# A helical minibinder for ergosterol biosynthetic protein 28

The surface that this binder covers on ergosterol biosynthetic protein 28, from flowering plants, is mostly helical and rich in aromatic and aliphatic side chains. The 83-residue binder lays two helices across it. All structures and binding effects here are computed rather than measured, and may be mistaken.

Target sequence: MKALGYWLMVVGSLRLASVWFGFFNIWALRLAVFSQTTMSEVHGRTFGVWTLLTCTLCFLCAFNLENKPLYLATFLSFIYALGHFLTEYLFYQTMTIANLSTVGFFAGTSIVWMLLEWNSLEQPHSKLS

Starting binder: QRRRRRRRRRRIRRRIKRILLIMAIFGAPNAKKQLDEVKEELRNNENDGEEAEQLKQALIAAEFIVAAYLAAVRILTTVILDD

The predicted pose of the binder on its target:
Amino acid sequence: MKALGYWLMVVGSLRLASVWFGFFNIWALRLAVFSQTTMSEVHGRTFGVWTLLTCTLCFLCAFNLENKPLYLATFLSFIYALGHFLTEYLFYQTMTIANLSTVGFFAGTSIVWMLLEWNSLEQPHSKLS
Amino acid sequence: QRRRRRRRRRRIRRRIKRILLIMAIFGAPNAKKQLDEVKEELRNNENDGEEAEQLKQALIAAEFIVAAYLAAVRILTTVILDD
């Protein structure tokens, strides 16, 4: 089992936990991620639906690291998540630095690690003649 | 010369993983501090039914974050030692 797979399982589990809170306790989700604003119940469920998709990508990718399209989709999900968190922090002030540091660490680490491993998993043998 | 390039690339990748480990090591105490703050607030509001229930859910979320940081430290340490 590759270490990146274990990492994606950890991050996928965090995403799954936020899905649960998005549907069933938006107060806890808000406190952990967007503590400087209010959140309506429909926004919590919408966040949960989006995060359910991305946690599914994490778990599928963790067991299928050789699947290049799946790997790219999972990588992009972290790019979109980090972009969302950074813009919310910088432009809309919906997050504290504590909120950002937590979600930023896991998203950022995933981006860096998947970028490093992309080159190791790439086999451009047909173009290296 | 080919072995030299492979050693350099491996050294760079190891450095990046060490930086990520350092970030996890510093993040874990911060997450633990936030967990302890939630525990303290729950203790101070245990008789405030609505507030206590919300704080119990926040405690669960904080515990997940601490556990995730500890898992990150374990995974990154193992990767660095196996290199």
């Amino acid at each position: 089992m590759k270490a990146l797979g274990y990492w994606l399982m950890v991050v996928g589990s965090l995403r799954l936990a936020s899905v649960w809170f998005g549907f069933f306790n938006i107060w806890a989700l808000r406190l952990a991620v967007f503590s400087q604003t209010t959140m309506s119940e429909v926004h919590g469920r919408t966040f949960g639906v989006w995060t359910l998709l991305t946690c599914t990508l994490c778990f599928l990718c963790a067991f299928n690291l050789e699947n290049k399209p799946l790997y790219l989709a999972t990588f992009l999900s972290f790019i979109y998540a980090l972009g969302h968190f950074l813009t919310e922090y910088l432009f809309y002030q919906t997050m504290t630095i504590a909120n950002l540091s937590t979600v930023g660490f896991f998203a950022g680490t995933s981006i860096v690690w998947m970028l490093l491993e992309w080159n190791s998993l790439e086999q451009p043998h047909s173009k290296l003649s | 010369q080919r072995r030299r390039r492979r050693r350099r690339r491996r050294r760079i990748r190891r450095r990046i993983k060490r930086i990520l480990l350092i970030m996890a090591i510093f993040g874990a105490p911060n997450a633990k501090k936030q967990l302890d703050e939630v525990k303290e607030e729950l203790r101070n509001n245990e008789n405030d039914g609505e507030e206590a229930e919300q704080l119990k859910q926040a405690l669960i979320a904080a515990e997940f974050i601490v556990a995730a940081y500890l898992a990150a430290v374990r995974i990154l340490t193992t990767v660095i030692l196996d290199d």

Each step makes two mutations in the reference, the best binder so far, so the outcome belongs to the pair.

## The second helix and its aromatic neighbours

Step 1 combines Arg13→Glu with Ala68→Pro. Arg13 forms a salt bridge with target Glu117, touches target Leu116 and hydrogen-bonds to its backbone; Ala68 rests on target Leu14 and Phe106. Set against the reference, the variant has far inferior predicted binding. No reliable placement emerges. Charge repulsion and a proline-distorted helix are both plausible causes.

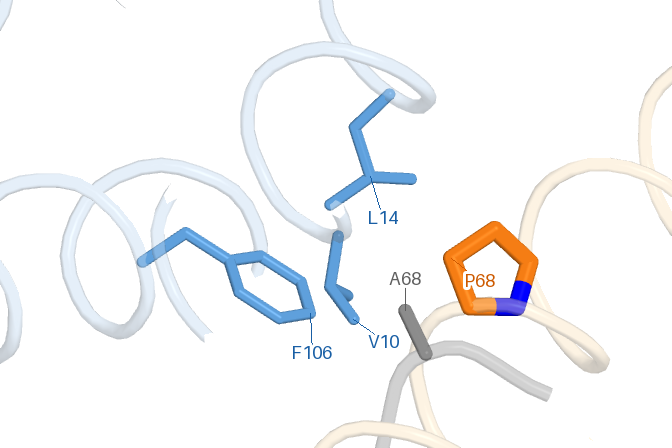
Ala68→Pro beside target Val10, Leu14 and Phe106, with the old side chain gray, the new one orange and target residues blue. Throughout, dashed lines are the polar contacts of just the one model drawn; a bond that most other predictions lack is treated as absent in the text.

Step 2 makes Pro29→Ala, at a position without lasting target contact, and Gln54→Arg, against target Trp27. The computed verdict is neutral, and the reference stays. Arg54 still meets the tryptophan, probably because both side chains offer a methylene stem, while binder Ala72 loses target Phe105.

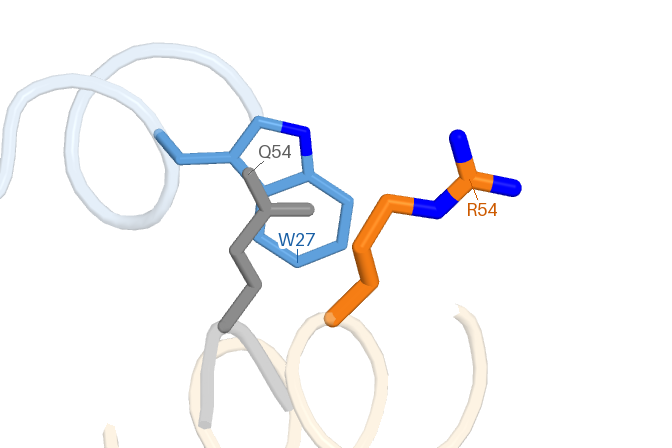
Gln54→Arg beside target Trp27.

In step 3, Leu20→Val alters a contact with target Thr109, and Ile75→Val one with target Tyr6 and Trp113. With these in the binder, predicted affinity falls sharply. Val20 reaches target Phe105 and Thr109, but Val75 only grazes target Trp7 and Val10. Contacts shift along the second helix, suggesting that the shorter side chains change how it sits.

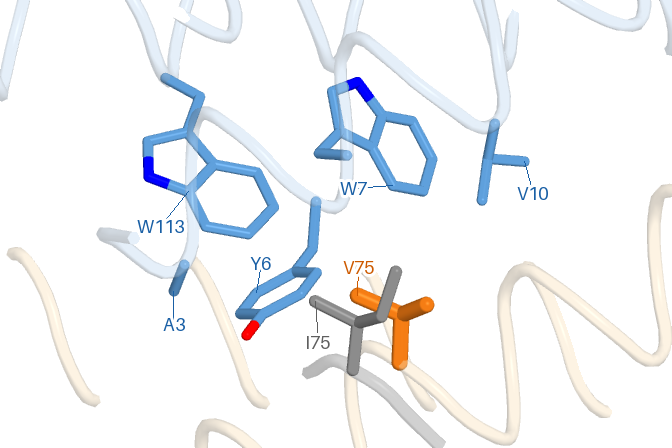
Ile75→Val among target Ala3, Tyr6, Trp7, Val10 and Trp113.

Step 4 pairs Gln57→Val, next to target Asn25, with Leu76→Glu, against target Trp113. According to the prediction, the binder becomes far worse at holding the target. Its bound position is uncertain. A charge against the indole ring could be costly, as could valine's weak helix preference.

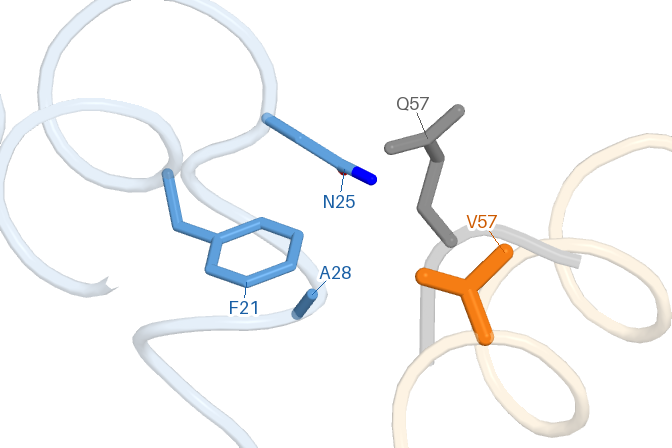
Gln57→Val near target Phe21, Asn25 and Ala28.

Step 5 tries Asn30→Ser and Gln57→Ile. Asn30 brushes target Ser101, and Gln57 lies on target Asn25. Once mutated, the binder is expected to bind more loosely. Ile57 keeps its partner, Ser30 has no persistent one, and binder Ile60 loses target Phe21. That lost nonpolar packing may contribute.

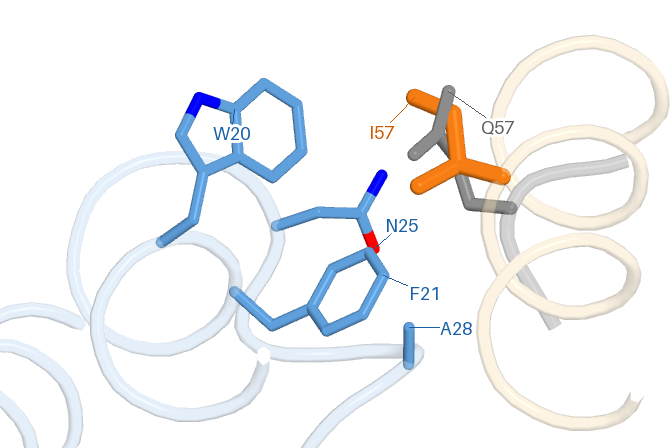
Gln57→Ile near target Trp20, Phe21, Asn25 and Ala28.

## Around target Trp113 and Phe105

Step 6 introduces Leu20→Met and Phe64→Val, whose original residues touch target Thr109 and Ala17, respectively. The pair seems to help predicted binding, and the variant becomes the reference. Met20 spans target Thr109, Val112 and Trp113, whereas Val64 only skims target Leu14 and Ala17. Methionine's flexible reach is a plausible benefit, though removing the phenyl ring may also matter.

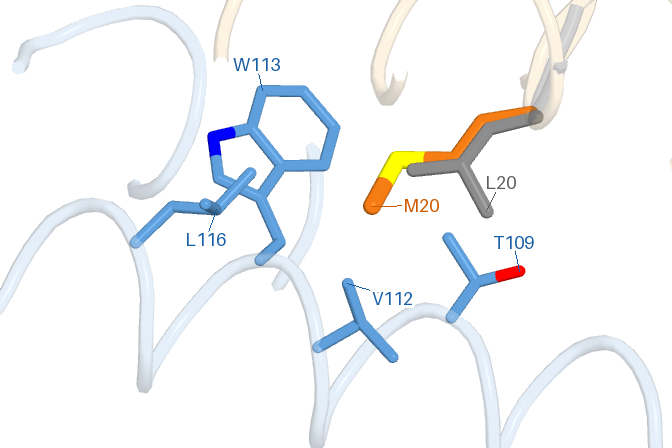
Leu20→Met with target Thr109, Val112, Trp113 and Leu116.

Step 7 makes Ile16→Val, against target Leu116, and Ile75→Ala, against target Tyr6 and Trp113. Compared with the new reference, modelled binding is far inferior. Val16 keeps its partner, but Ala75 retains only the tyrosine. Trimming both side chains may leave this end of the interface too loosely filled.

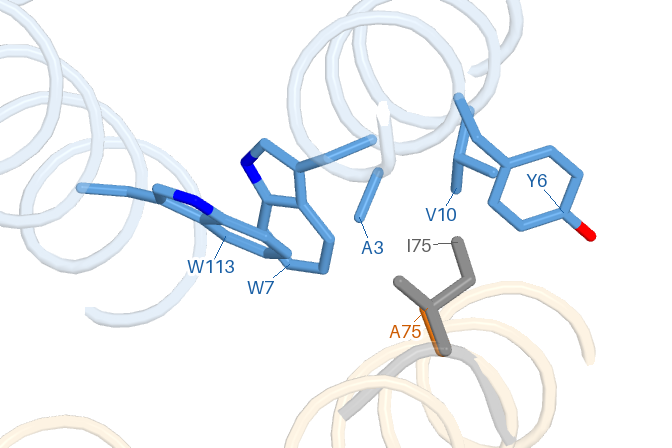
Ile75→Ala among target Ala3, Tyr6, Trp7, Val10 and Trp113.

Step 8 joins Ile65→Ala, at target Thr102, to Ile75→Thr, at target Tyr6 and Trp113. The predicted verdict is a large loss. There is no dependable complex to inspect, but both mutations remove nonpolar surface from the same helix, which could weaken its grip.

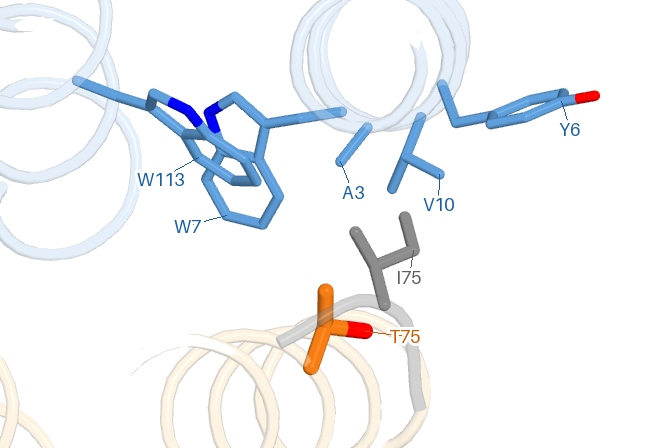
Ile75→Thr among target Ala3, Tyr6, Trp7, Val10 and Trp113.

Step 9 tests Ala24→Met and Ala71→Tyr, where the alanines face target Phe105 and Val10, respectively. When these enter the binder, computed affinity drops steeply. No clear binding arrangement remains. One or both alanines may sit where the helices approach too closely for a large side chain.

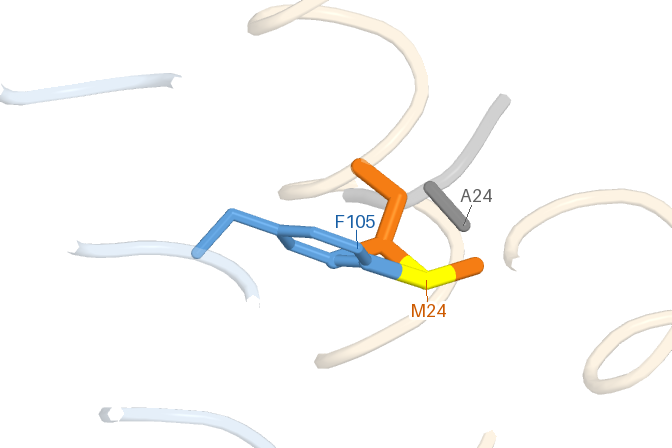
Ala24→Met beside target Phe105.

Step 10 combines Lys17→Phe with Lys39→Arg. In the reference, Lys17 forms a salt bridge with target Glu117, and Lys39 has no regular target partner. According to the prediction, the binder now holds the target better, and both mutations are kept. Phe17 lies against target Trp113 and Leu116, while binder Arg13 stops touching that leucine and Arg39 remains unengaged. Covering this hydrophobic patch probably repays the lost salt bridge.

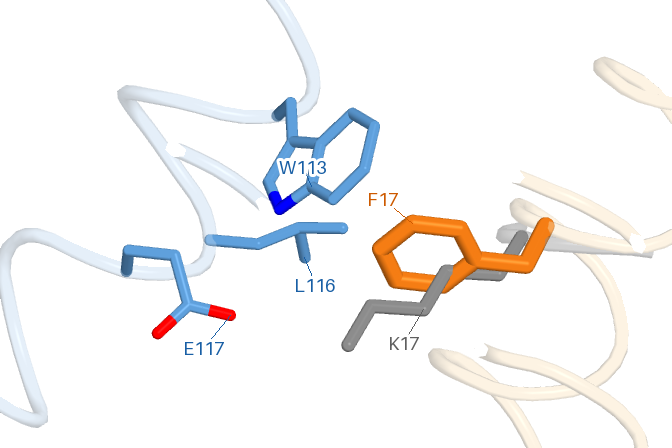
Lys17→Phe with target Trp113, Leu116 and Glu117.

Step 11 makes Tyr69→Arg and Ile75→Thr. Tyr69 covers target Thr102, Phe105 and Phe106; Ile75 meets target Tyr6 and Trp113. With both in place, the binder is predicted to bind much more loosely. Thr75 preserves both contacts. Arg69 hydrogen-bonds to the backbone of target Ser101 but keeps only Phe105 of its former partners, suggesting that lost aromatic packing is costly.

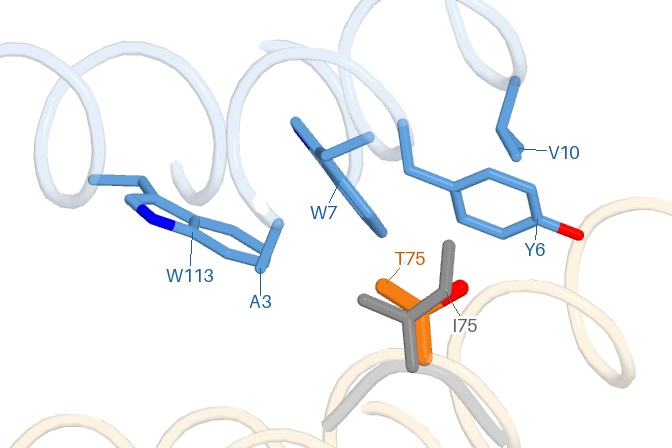
Ile75→Thr beside target Ala3, Tyr6, Trp7, Val10 and Trp113.

Step 12 pairs Tyr69→Arg, over the same patch, with Gln54→Glu, at target Trp27. This seems to hurt modelled binding badly. Glu54 stays on the tryptophan, though binder Leu55 leaves it, and Arg69 has only its hydrogen bond to target Ser101. The two losses implicate the shared Tyr69→Arg, although neither isolates it.

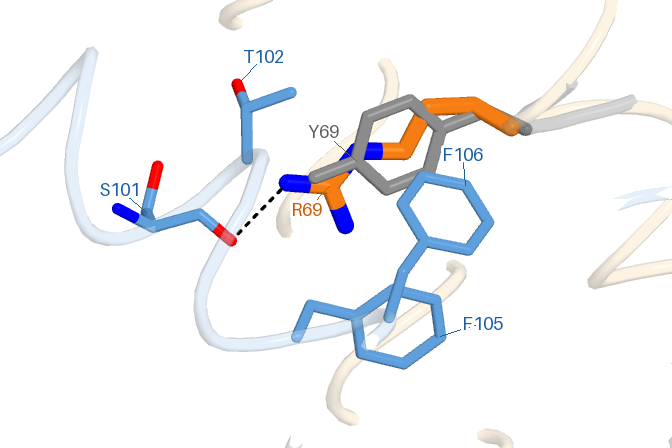
Tyr69→Arg with target Ser101, Thr102, Phe105 and Phe106.

Step 13 introduces Arg13→Ile, at the salt bridge to target Glu117, and Met20→Gln, against target Thr109 and Val112. Beside the reference, the variant proves far inferior in predicted binding. Ile13 touches target Leu116, and Gln20 retains only the threonine. Losing the ion pair and placing an amide on a largely nonpolar surface could each contribute.

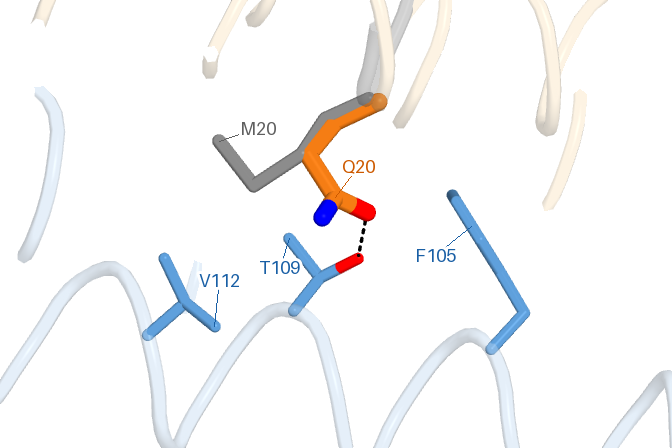
Met20→Gln near target Phe105, Thr109 and Val112.

## From target Trp27 along the second helix

Step 14 makes Ala28→Val, at a binder position without stable target contact, and Ala58→Met, facing target Trp27. The computed verdict is a gain, and this variant becomes the reference. Val28 stays unengaged, while Met58 reaches target Trp27 and Leu31. Binder Gln34 also meets that leucine. Binder Gln57 now touches the tryptophan and hydrogen-bonds to its backbone, although binder Leu55 loses contact with it. Methionine may fill spare room and settle its neighbours.

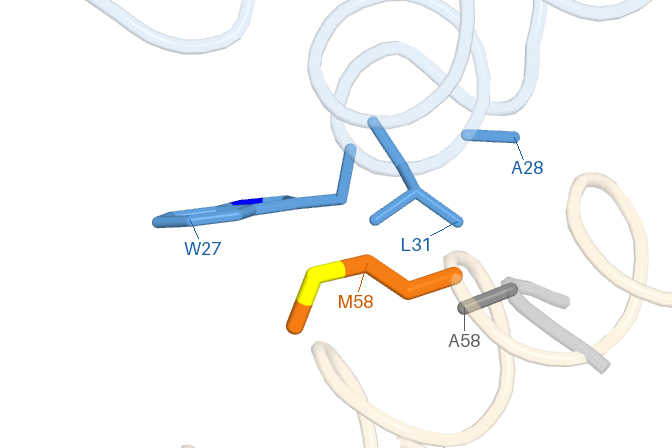
Ala58→Met with target Trp27, Ala28 and Leu31.

Step 15 tries Ala68→Gly, at target Leu14 and Phe106, with Val79→Ala, at target Trp113. When these go in, predicted affinity holds, and the reference is unchanged. Gly68 retains only faint contact, and Ala79 still reaches the tryptophan. Binder Leu76 gains target Trp7 as binder Ala72 loses target Phe106, so small effects may cancel.

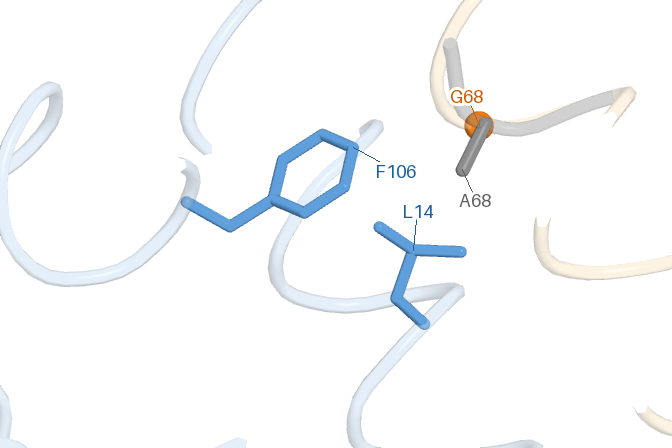
Ala68→Gly beside target Leu14 and Phe106.

Step 16 combines Ile60→Val, on target Phe21, with Ile75→Glu, where the isoleucine now contacts target Tyr6, Trp7, Val10 and Trp113. The prediction makes the binder about as good at holding the target, and neither mutation is kept. Val60 retains its partner, while Glu75 merely brushes target Tyr6, Trp7 and Val10. The contacts do not explain this tolerance, which cautions against blaming earlier losses on position 75 alone.

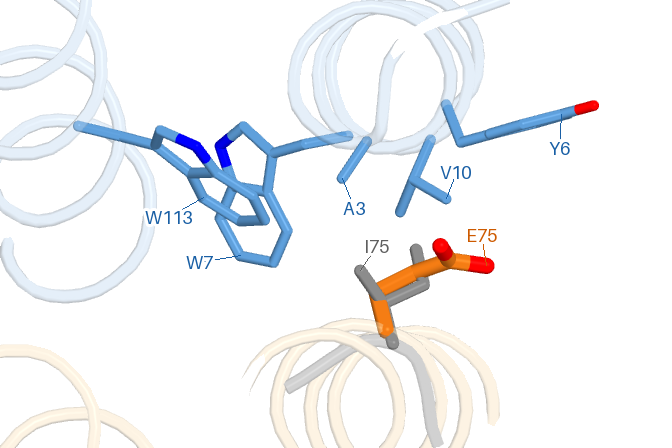
Ile75→Glu among target Ala3, Tyr6, Trp7, Val10 and Trp113.

Step 17 tests Met23→Ile, on target Phe105, and Ala68→Phe, on target Leu14 and Phe106. Once changed, the binder is expected to bind much as before, so the reference stands. Both positions keep their partners, and Phe68 adds target Val10 and Ser13. Binder Tyr69, Ala71 and Ile75 lose target Phe106, Val10 and Tyr6, respectively, so the ring may gain at its neighbours' expense.

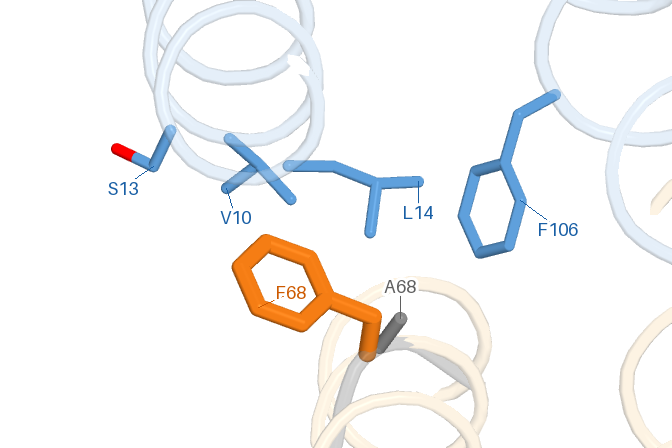
Ala68→Phe with target Val10, Ser13, Leu14 and Phe106.

Step 18 pairs Ala24→Arg, facing target Phe105, with Gln57→Trp. Gln57 touches target Asn25 and Trp27 and hydrogen-bonds to the latter's backbone. The pair appears to harm predicted binding greatly. The binder cannot be placed with confidence; crowding at either site or loss of the hydrogen bond could be responsible.

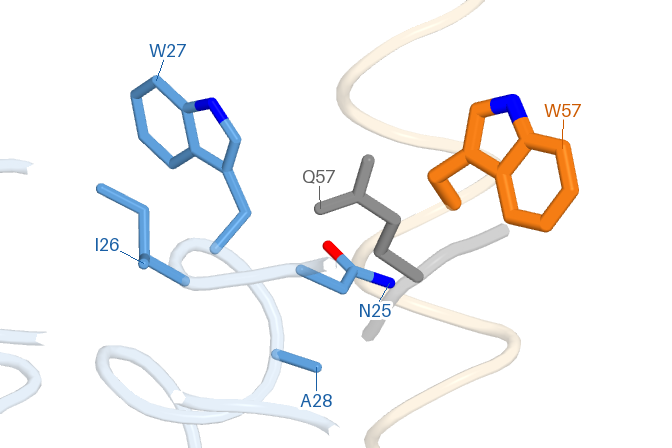
Gln57→Trp near target Asn25, Ile26, Trp27 and Ala28.

Step 19 makes Gln57→Leu, at that same hydrogen-bonding site, and Val79→Ile, against target Trp113. Set against the reference, the variant has far inferior computed binding. Ile79 adds target Ala3, but Leu57 retains only target Asn25. Leucine's side chain cannot hydrogen-bond, and the lost hold on target Trp27 is a likely cost.

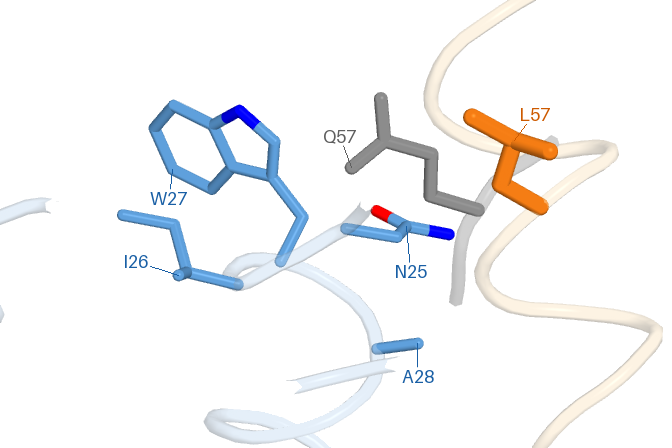
Gln57→Leu near target Asn25, Ile26, Trp27 and Ala28.

## The whole interface

The best design is the reference from step 14, carrying Lys17→Phe, Leu20→Met, Ala28→Val, Lys39→Arg, Ala58→Met and Phe64→Val. Its predicted binding is far better than the starting binder's, and its interface is modelled with confidence.

Final binder: QRRRRRRRRRRIRRRIFRIMLIMAIFGVPNAKKQLDEVREELRNNENDGEEAEQLKQMLIAAEVIVAAYLAAVRILTTVILDD

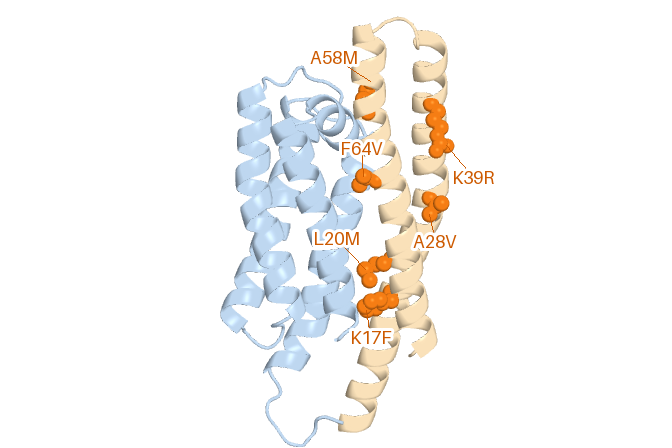
The final complex, with the target pale blue, the binder pale orange and side chains that differ from the start as orange spheres.

The predictions favor broad hydrophobic coverage with a few well-placed polar groups. On the first helix, that means Ile16, an aromatic Phe17 and a flexible Met20 over the target's Thr109 to Leu116 stretch, with Arg13 pairing with target Glu117. On the second, it means a long nonpolar Met58 against target Trp27 and Leu31, the Gln57 amide at that tryptophan's backbone, and the Tyr69 ring over target Phe105 and Phe106. Binder Ile65, Ile75 and Leu76 extend the nonpolar face, though the evidence at position 75 is mixed.

The predictions also favor keeping binder positions 24 and 71 small, whereas position 68 accommodates glycine or phenylalanine. They disfavor proline at 68, charge at 69 or 76, valine or glutamine at 20, and hydrophobic replacements for Gln57. Because every mutation comes with a partner, each of these preferences remains an inference.